The starting design is a 65-residue minibinder, two helices joined by a loop, which sits against a mostly loop-built patch of a DUF4488 domain-containing protein from Cytophagales.

Target sequence: MKKTLFIICISLLSTAISYGQGQNDFSGSWMYSVTDTPYGNFYGTIILNKSGETYNGKVVNKAGKQYTLDVLRVKGNRLVFSSNVEETNSIFNCSFKGDSVLATIEVKGDKFLYKLKGKKVSGK

Starting binder: SLSEEELREALKEALRDLMKALRRAIRFIERKLAEGTAEDPEEAREQLEKNKRALKEAIEAYRNA

Predicted complex (target, then binder):
């Protein structure tokens, strides 16, 4: 009895682990913050839609202004895109893990990297 | 290992890069304030003052390097 129950529990645990590791789909809405910058603090939403082997989407700032984004590279859990968010030429190097995203931001003409943190919006 | 001269030159280059970034950010915030497009003008003014102080310090450090 106990050995049979133990085998069943191990099997269910293994299935759950495999299921959780098999998804690299960044589609959805990602609420973000960018803080500790000389430009100020920025908040908004990155919206991604899968399109074949890449993505399209937009960045929407806290005031609701929309900026197009251009995906430059997709590999594994990483997505690189450019956008003129806040009228600033920027490249976002994103790393996705579950419902979280971390990114570094390169601003054209600036040697410093800025940090973005984001979370997937529930239900989107 | 880096010589004393090489360390001084690296510091000056880093300070030049910092000054350039601070001037860019100051100009960005001043534009937002002038256009009335800053989402939080009080926060923007605070950041502007921090940047101006940091720029003055960077210029002084560059001159003393």
């Amino acid at each position: 009895m106990k050995k049979t129950l133990f085998i069943i529990c191990i099997s269910l645990l293994s299935t759950a682990i495999s299921y959780g590791q098999g998804q690299n789909d960044f589609s959805g809405s990602w609420m973000y913050s960018v803080t500790d910058t000389p430009y100020g603090n920025f908040y908004g939403t990155i919206i991604l839609n899968k399109s074949g082997e890449t993505y399209n989407g937009k960045v929407v700032n806290k005031a609701g202004k929309q900026y197009t984004l251009d995906v430059l590279r997709v590999k594994g859990n990483r997505l690189v895109f450019s956008s003129n968010v806040e009228e600033t030429n920027s490249i976002f190097n994103c790393s996705f893990k579950g419902d979280s995203v971390l990114a570094t931001i390169e601003v054209k003409g600036d040697k410093f990297l800025y940090k973005l943190k984001g979370k997937k919006v529930s239900g989107k | 290992s880096l010589s004393e001269e090489e360390l001084r030159e690296a510091l000056k280059e880093a300070l030049r890069d910092l000054m350039k970034a601070l001037r860019r950010a100051i100009r960005f915030i001043e534009r937002k304030l002038a256009e009335g497009t800053a989402e939080d003008p009080e926060e923007a003014r605070e950041q502007l003052e921090k940047n101006k102080r940091a720029l003055k310090e960077a210029i002084e450090a560059y001159r003393n390097a």

All the structures here are computed, as is every verdict on whether a change helps or harms binding; nothing has been measured.

Along the binder's first helix, Asp17 forms a salt bridge with target Lys111, while Leu18 and Ala21 rest against target Phe112. Binder Arg24, Ala25, Phe28 and Ile29 gather around target Tyr39, and binder Lys32 pairs with target Glu86 and Glu87. From the connecting loop, Glu39 reaches target Lys62 and Ala63. On the second helix, Glu43 hydrogen-bonds to target Asn41, while Gln47 and Asn51 meet target Pro38.

Each variant is built on the current lead, the best design so far, and compared with it. Changes always refer to binder residues.

Is the Leu18Phe variant worse at binding the target than the starting design?

Prediction: Yes, it is far worse. Leu18, on the first helix, lies against target Phe112, and pairing two aromatic rings might seem attractive. With phenylalanine, however, the binder cannot be placed reliably on the target. The rigid ring may fit this spot less well than the branched leucine, though there are no trustworthy new contacts to confirm that. Leu18 stays.

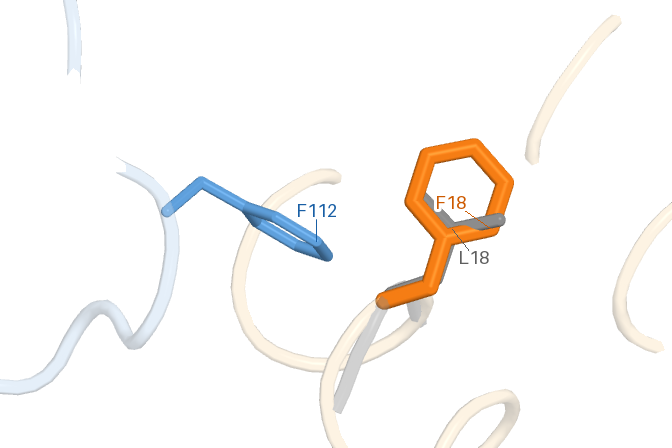
Leu18Phe overlaid on the starting pose beside target Phe112, with the old side chain in gray, the new one in orange and target residues in blue. These views use one predicted model apiece and draw its polar contacts as dashes; the discussion ignores those that don't recur across predictions.

Does Lys32Asn/Gln47Met confer improved recognition of the target?

Prediction: No, recognition worsens sharply, and no dependable bound arrangement emerges. Lys32 supplies the salt bridges to target Glu86 and Glu87, which a short, neutral asparagine cannot make. On the second helix, methionine replaces a polar glutamine lying against target Pro38. Losing the charge is a plausible cause, but the two changes arrive together and neither can be blamed alone. Both are dropped.

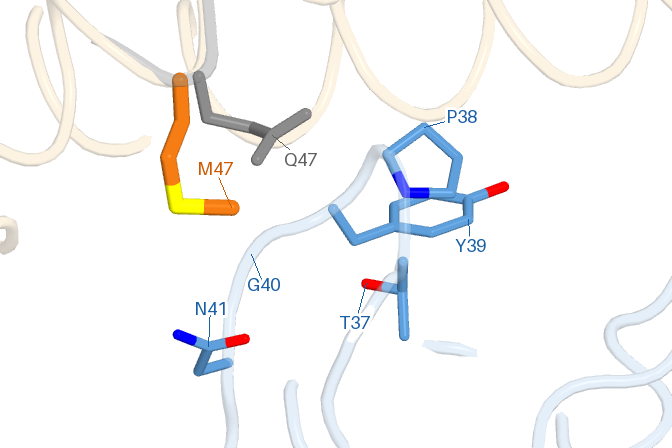
Gln47Met overlaid on the starting pose, with target residues Thr37 through Asn41.

Does Glu39Arg bring about stronger binding than that of the starting design?

Prediction: No, binding weakens greatly. In the binder's loop, Glu39 touches target Lys62 and Ala63 and hydrogen-bonds to the Ala63 backbone. It also sits near the like charge of target Glu86, so reversing its charge could look helpful. Yet the arginine variant has no convincing position on the target. Perhaps bringing a bulky positive group toward Lys62 costs more than relieving the repulsion gains. Glu39 is kept.

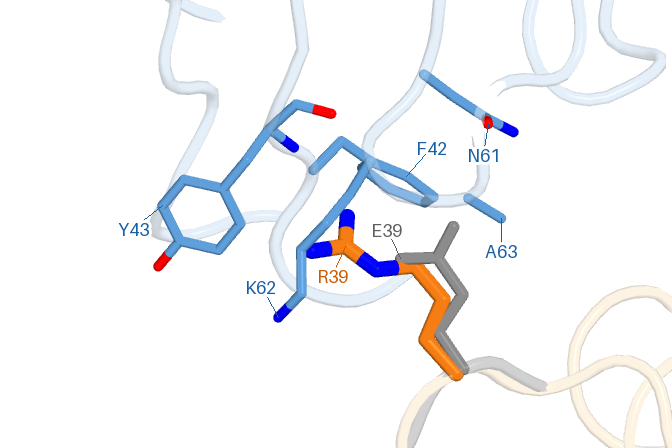
Glu39Arg overlaid on the starting pose, near target Phe42, Tyr43, Asn61, Lys62 and Ala63.

Should I prioritize Asp17Asn when choosing which binders to make?

Prediction: Yes, prioritize it; binding rises. Asp17, on the first helix, both touches target Lys111 and forms a salt bridge with it. Asparagine, nearly the same shape but neutral, keeps the contact and gives up the bridge. Exposed salt bridges often contribute little because water competes for both partners, which may make this one dispensable, but the contacts do not explain the gain. This variant becomes the current lead.

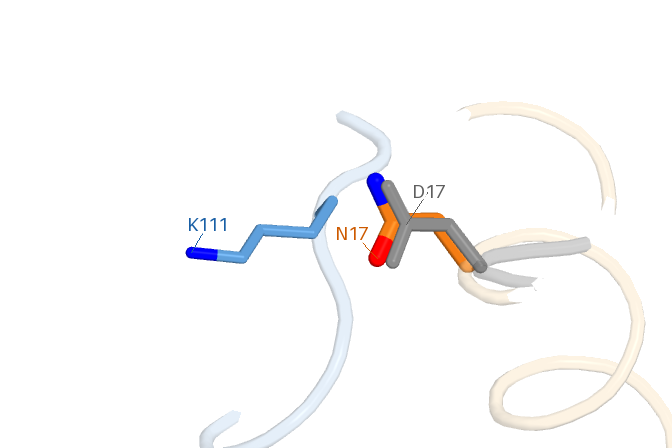
Asp17Asn beside target Lys111.

Does Ala54Met/Ala65Val weaken or strengthen the binder's grip on the target?

Prediction: It strengthens the grip. Position 54 is on the second helix and position 65 is the binder's last residue, and neither keeps up a contact with the target before or after. Larger hydrophobic side chains might alter how the binder holds itself together, but that is conjecture, and the credit cannot be divided between them. Both changes join Asn17 in the current lead.

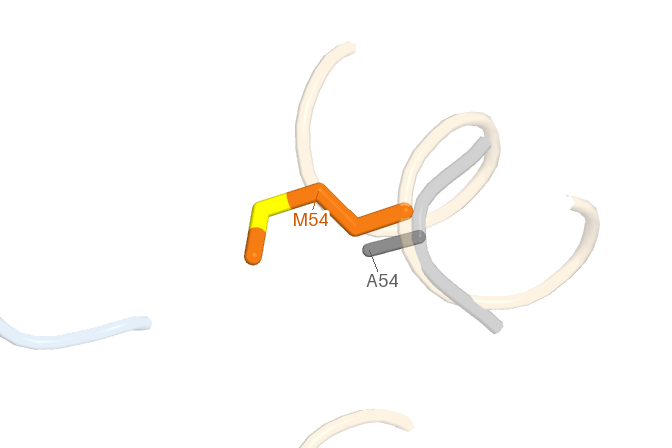
Ala54Met, with no target residue near enough to be drawn.

How does Ala34Glu affect the bound state?

Prediction: The bound state is essentially unaltered. Position 34 lies toward the end of the first helix, and neither alanine nor glutamate engages the target there. The added charge can probably be accommodated by water. With nothing gained, the current lead keeps Ala34.

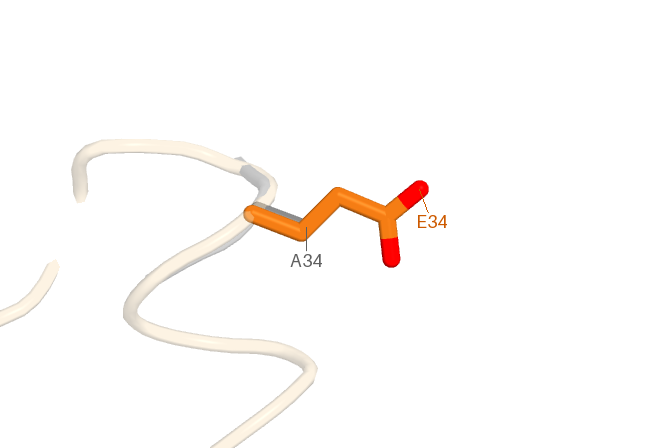
Ala34Glu, with no target residue within drawing range.

Is the Ala25Pro/Glu39Arg variant worse at binding the target than the current lead?

Prediction: Yes, it is much worse. Ala25 nestles against target Pro38 and Tyr39, and Glu39 touches target Lys62; with both replaced, the model finds no credible docking. Proline lacks the backbone hydrogen that a mid-helix residue normally donates, so it could distort the first helix. But Glu39Arg was already very damaging alone, so this result says little about the proline itself. Neither is retained.

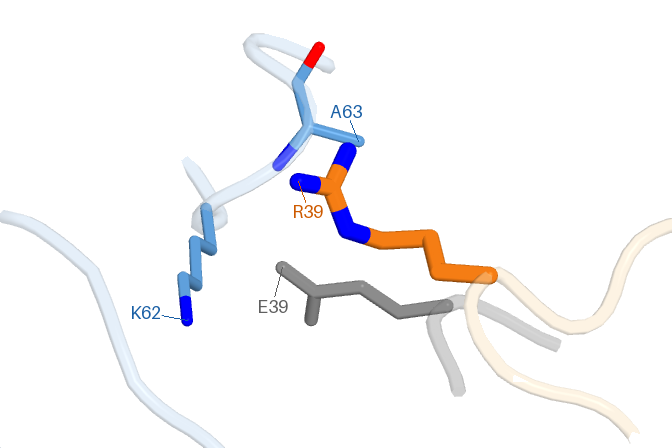
Glu39Arg overlaid on the lead's pose, next to target Lys62 and Ala63.

Does Ala25Met/Lys32Arg improve recognition of the target?

Prediction: No, recognition worsens, and the binder adopts a different pose. Met25 now lies against target Ile47 and Lys58, away from the Pro38 and Tyr39 that alanine touched. Arg32 keeps the positive charge but loses the bridges to target Glu86 and Glu87 and finds no lasting partner. Methionine may be too large for the original site, although this pair cannot show which change drives the move. The current lead stands.

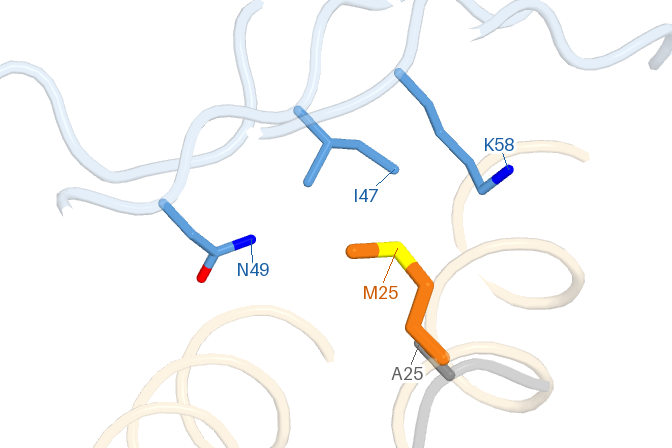
Ala25Met near target Ile47, Asn49 and Lys58, with the old binder overlaid on the new pose.

Does Arg16Lys bring about stronger binding than that of the current lead?

Prediction: No; binding is about the same. Although it is next in sequence to the interface residue Asn17, position 16 makes no persistent target contact with either side chain. Swapping one long, positive residue for another leaves the chemistry much as it was. Arg16 remains.

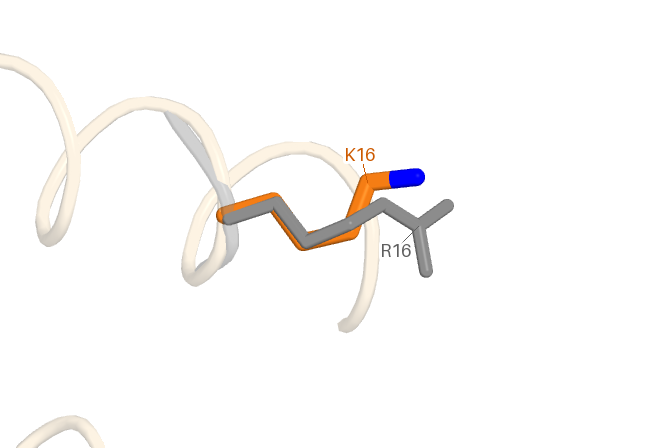
Arg16Lys, with no target residue close enough to show.

Is Glu30Lys worth prioritizing when choosing which binders to make?

Prediction: There is no particular reason to; binding is essentially unchanged. This reverses a charge on the first helix, but both side chains stay clear of the target. The contrast with Glu39Arg suggests that a charge reversal matters according to what surrounds it. The current lead keeps Glu30.

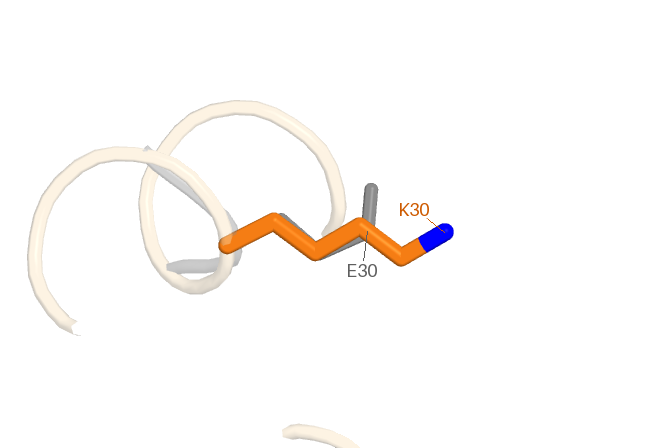
Glu30Lys, with no target residue near enough to appear.

Does Arg24Ala loosen or tighten the binder's hold on the target?

Prediction: It loosens the hold. In the current lead, Arg24 extends from the first helix to lie against target Tyr39 and Gly109. Alanine only grazes Tyr39 and no longer reaches Gly109. The long arginine probably earns its place by spanning the gap between these target loops, which a methyl group cannot do. Arg24 is kept.

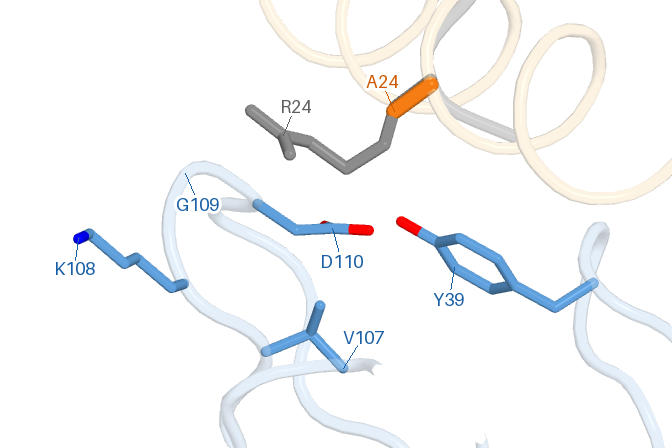
Arg24Ala with target Tyr39 and the stretch from Val107 to Asp110.

What is the impact of Asn51Leu on the bound state?

Prediction: The bound state is severely destabilised, leaving the binder's placement uncertain. From the second helix, Asn51 rests against target Pro38 and hydrogen-bonds to its backbone. Leucine is of broadly similar size and could suit the proline ring, but its side chain cannot donate a hydrogen bond. That may leave the backbone carbonyl covered and without a partner. The change is discarded.

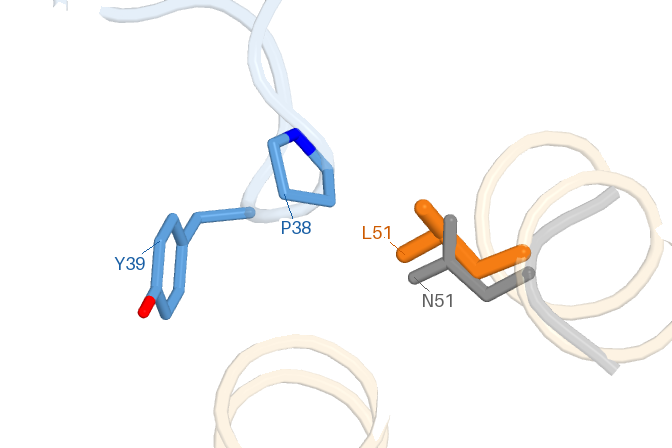
Asn51Leu overlaid on the lead's pose, beside target Pro38 and Tyr39.

Is the variant with Ala25Met alone worse at binding than the current lead?

Prediction: Yes, it is far worse. Alanine's close fit against target Pro38 and Tyr39 gives way to a complex that cannot be modelled with any assurance. Since Lys32 is intact this time, the methionine is enough to do the damage. Together with the earlier shift in pose, this suggests that the helix approaches too closely here to admit a long side chain. Ala25 stays.

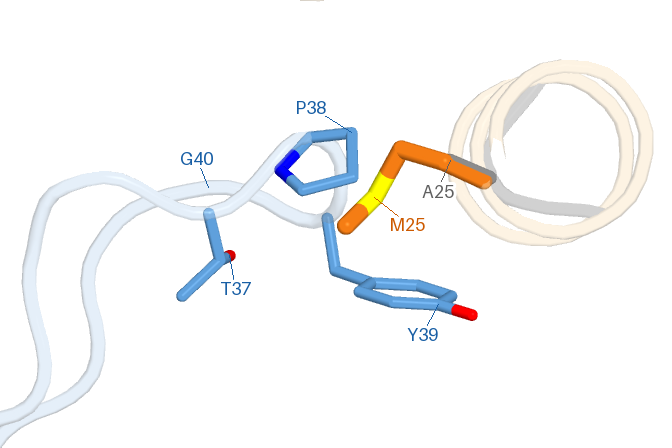
Ala25Met overlaid on the lead's pose, with target Thr37, Pro38, Tyr39 and Gly40.

Does Lys32Gln confer better recognition of the target?

Prediction: No, recognition worsens. Glutamine is polar and fairly long, but it is neutral, and the salt bridges to target Glu86 and Glu87 disappear with nothing in their place. This single change supports the idea that the acidic pair favors a positive partner. The arginine variant does not settle whether another positive residue would serve, since it also carried Met25. Lys32 is retained.

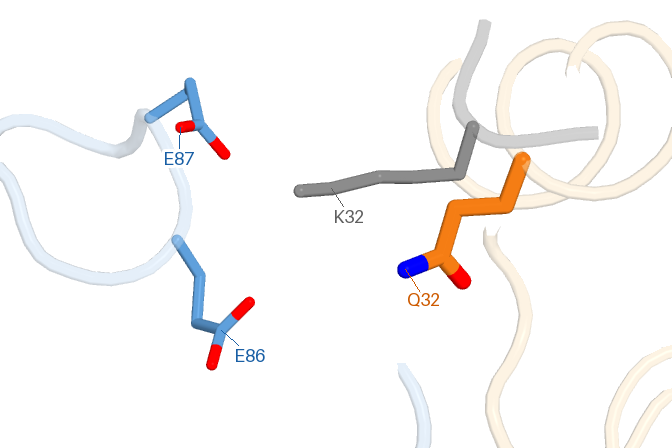
Lys32Gln beside target Glu86 and Glu87.

Does Asn51Gln produce stronger binding than that of the current lead?

Prediction: No, binding weakens drastically. Glutamine offers the amide that asparagine uses to bond to the backbone of target Pro38, on a side chain one carbon longer. Even so, the binder has no well-defined place on the target. With leucine and glutamine both faring badly, the likely requirement is a hydrogen-bond donor at just the right reach. Asn51 remains.

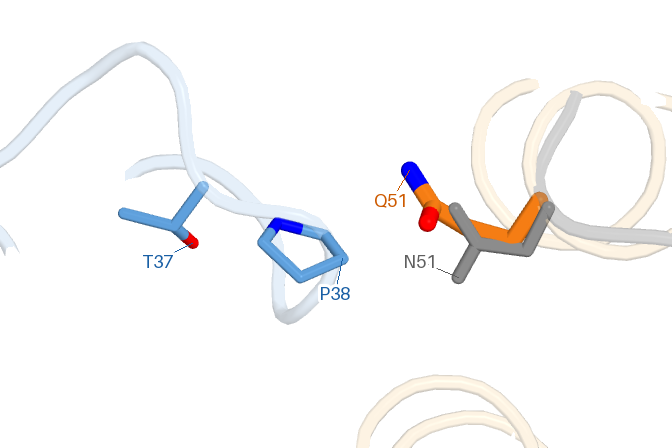
Asn51Gln overlaid on the lead's pose, near target Thr37 and Pro38.

Should Ala14Tyr be a priority when choosing which binders to make?

Prediction: Yes; binding rises. Ala14 sits one helical turn before Leu18 and does not engage the target. Tyrosine reaches target Phe112, and binder Asn17 now touches that ring too. The gain probably comes from enclosing Phe112 more fully while leaving the contacts from Leu18 and Ala21 in place. Tyr14 is carried forward into the current lead.

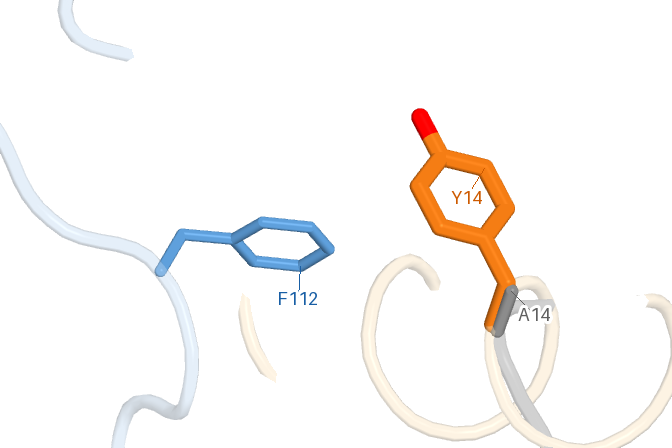
Ala14Tyr beside target Phe112.

With Tyr14 in place, does Glu39Arg weaken or strengthen the binder's grip?

Prediction: It weakens the grip greatly. Glu39 still touches target Lys62 and lies near target Glu86, and arginine again leaves the binder without a reliable docking position. The added contact at Phe112 does not rescue the change. As before, an unfavorable meeting with Lys62 is a possible cause, though an effect on the binder's own loop cannot be excluded. Glu39 stays.

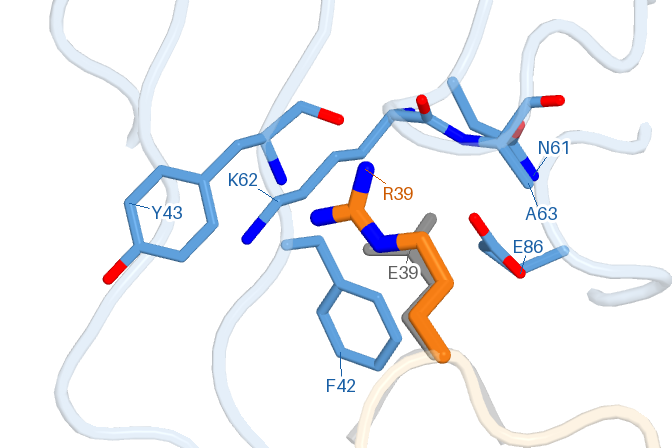
Glu39Arg overlaid on the lead's pose, with target Phe42, Tyr43, Asn61, Lys62, Ala63 and Glu86.

How would you characterise the effect of Leu18Trp on the bound state?

Prediction: The bound state is about as stable as before. Tryptophan preserves leucine's contact with target Phe112 and also reaches target Pro38, but the broader contact brings no clear benefit. Its tolerance means that bulk alone is a poor explanation for the phenylalanine result. The surrounding binder has also changed since then, so the two rings are not directly comparable. The current lead keeps Leu18.

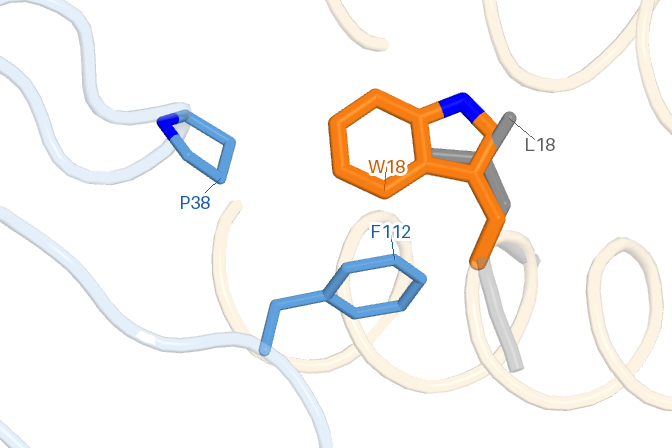
Leu18Trp with target Pro38 and Phe112.

The best design overall is Ala14Tyr/Asp17Asn/Ala54Met/Ala65Val. It is predicted to bind far better than the starting design, and its interface is modelled with confidence.

Final binder: SLSEEELREALKEYLRNLMKALRRAIRFIERKLAEGTAEDPEEAREQLEKNKRMLKEAIEAYRNV

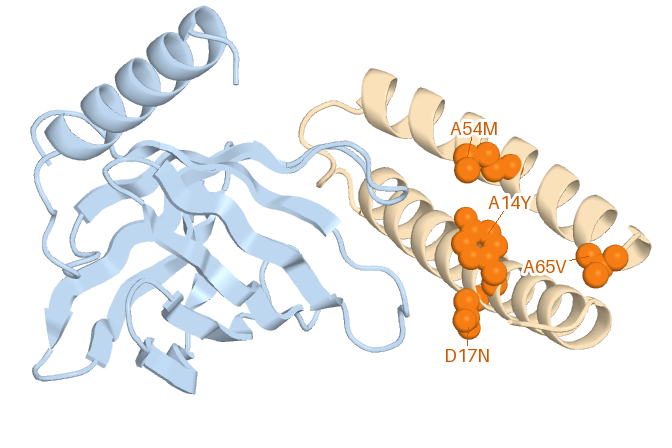
The whole final complex, with the target in pale blue, the binder in pale orange and side chains that differ from the start as orange spheres.

The predictions favor a binder that closely covers the target's Pro38 and Tyr39 and surrounds its Phe112. Around Phe112, they prefer tyrosine at binder position 14 and neutral asparagine at 17, with leucine at 18, where tryptophan is tolerated. Around Pro38 and Tyr39, they call for a small alanine at 25, a long arginine at 24, and asparagine at 51 to bond to the target backbone. The target's Glu86 and Glu87 are best met by lysine at 32, and its Lys62 by glutamate at 39.

Binder Ala21, Phe28, Ile29, Glu43 and Gln47 complete the modelled interface, but none is tested on its own. Away from the target, the swaps at 16, 30 and 34 make little difference, while Met54 and Val65 help as a pair for reasons the contacts do not reveal. The changes the predictions advise against are phenylalanine at 18, trimming Arg24 to alanine, a long side chain at 25, removing the charge at 32, arginine at 39, and either leucine or glutamine at 51.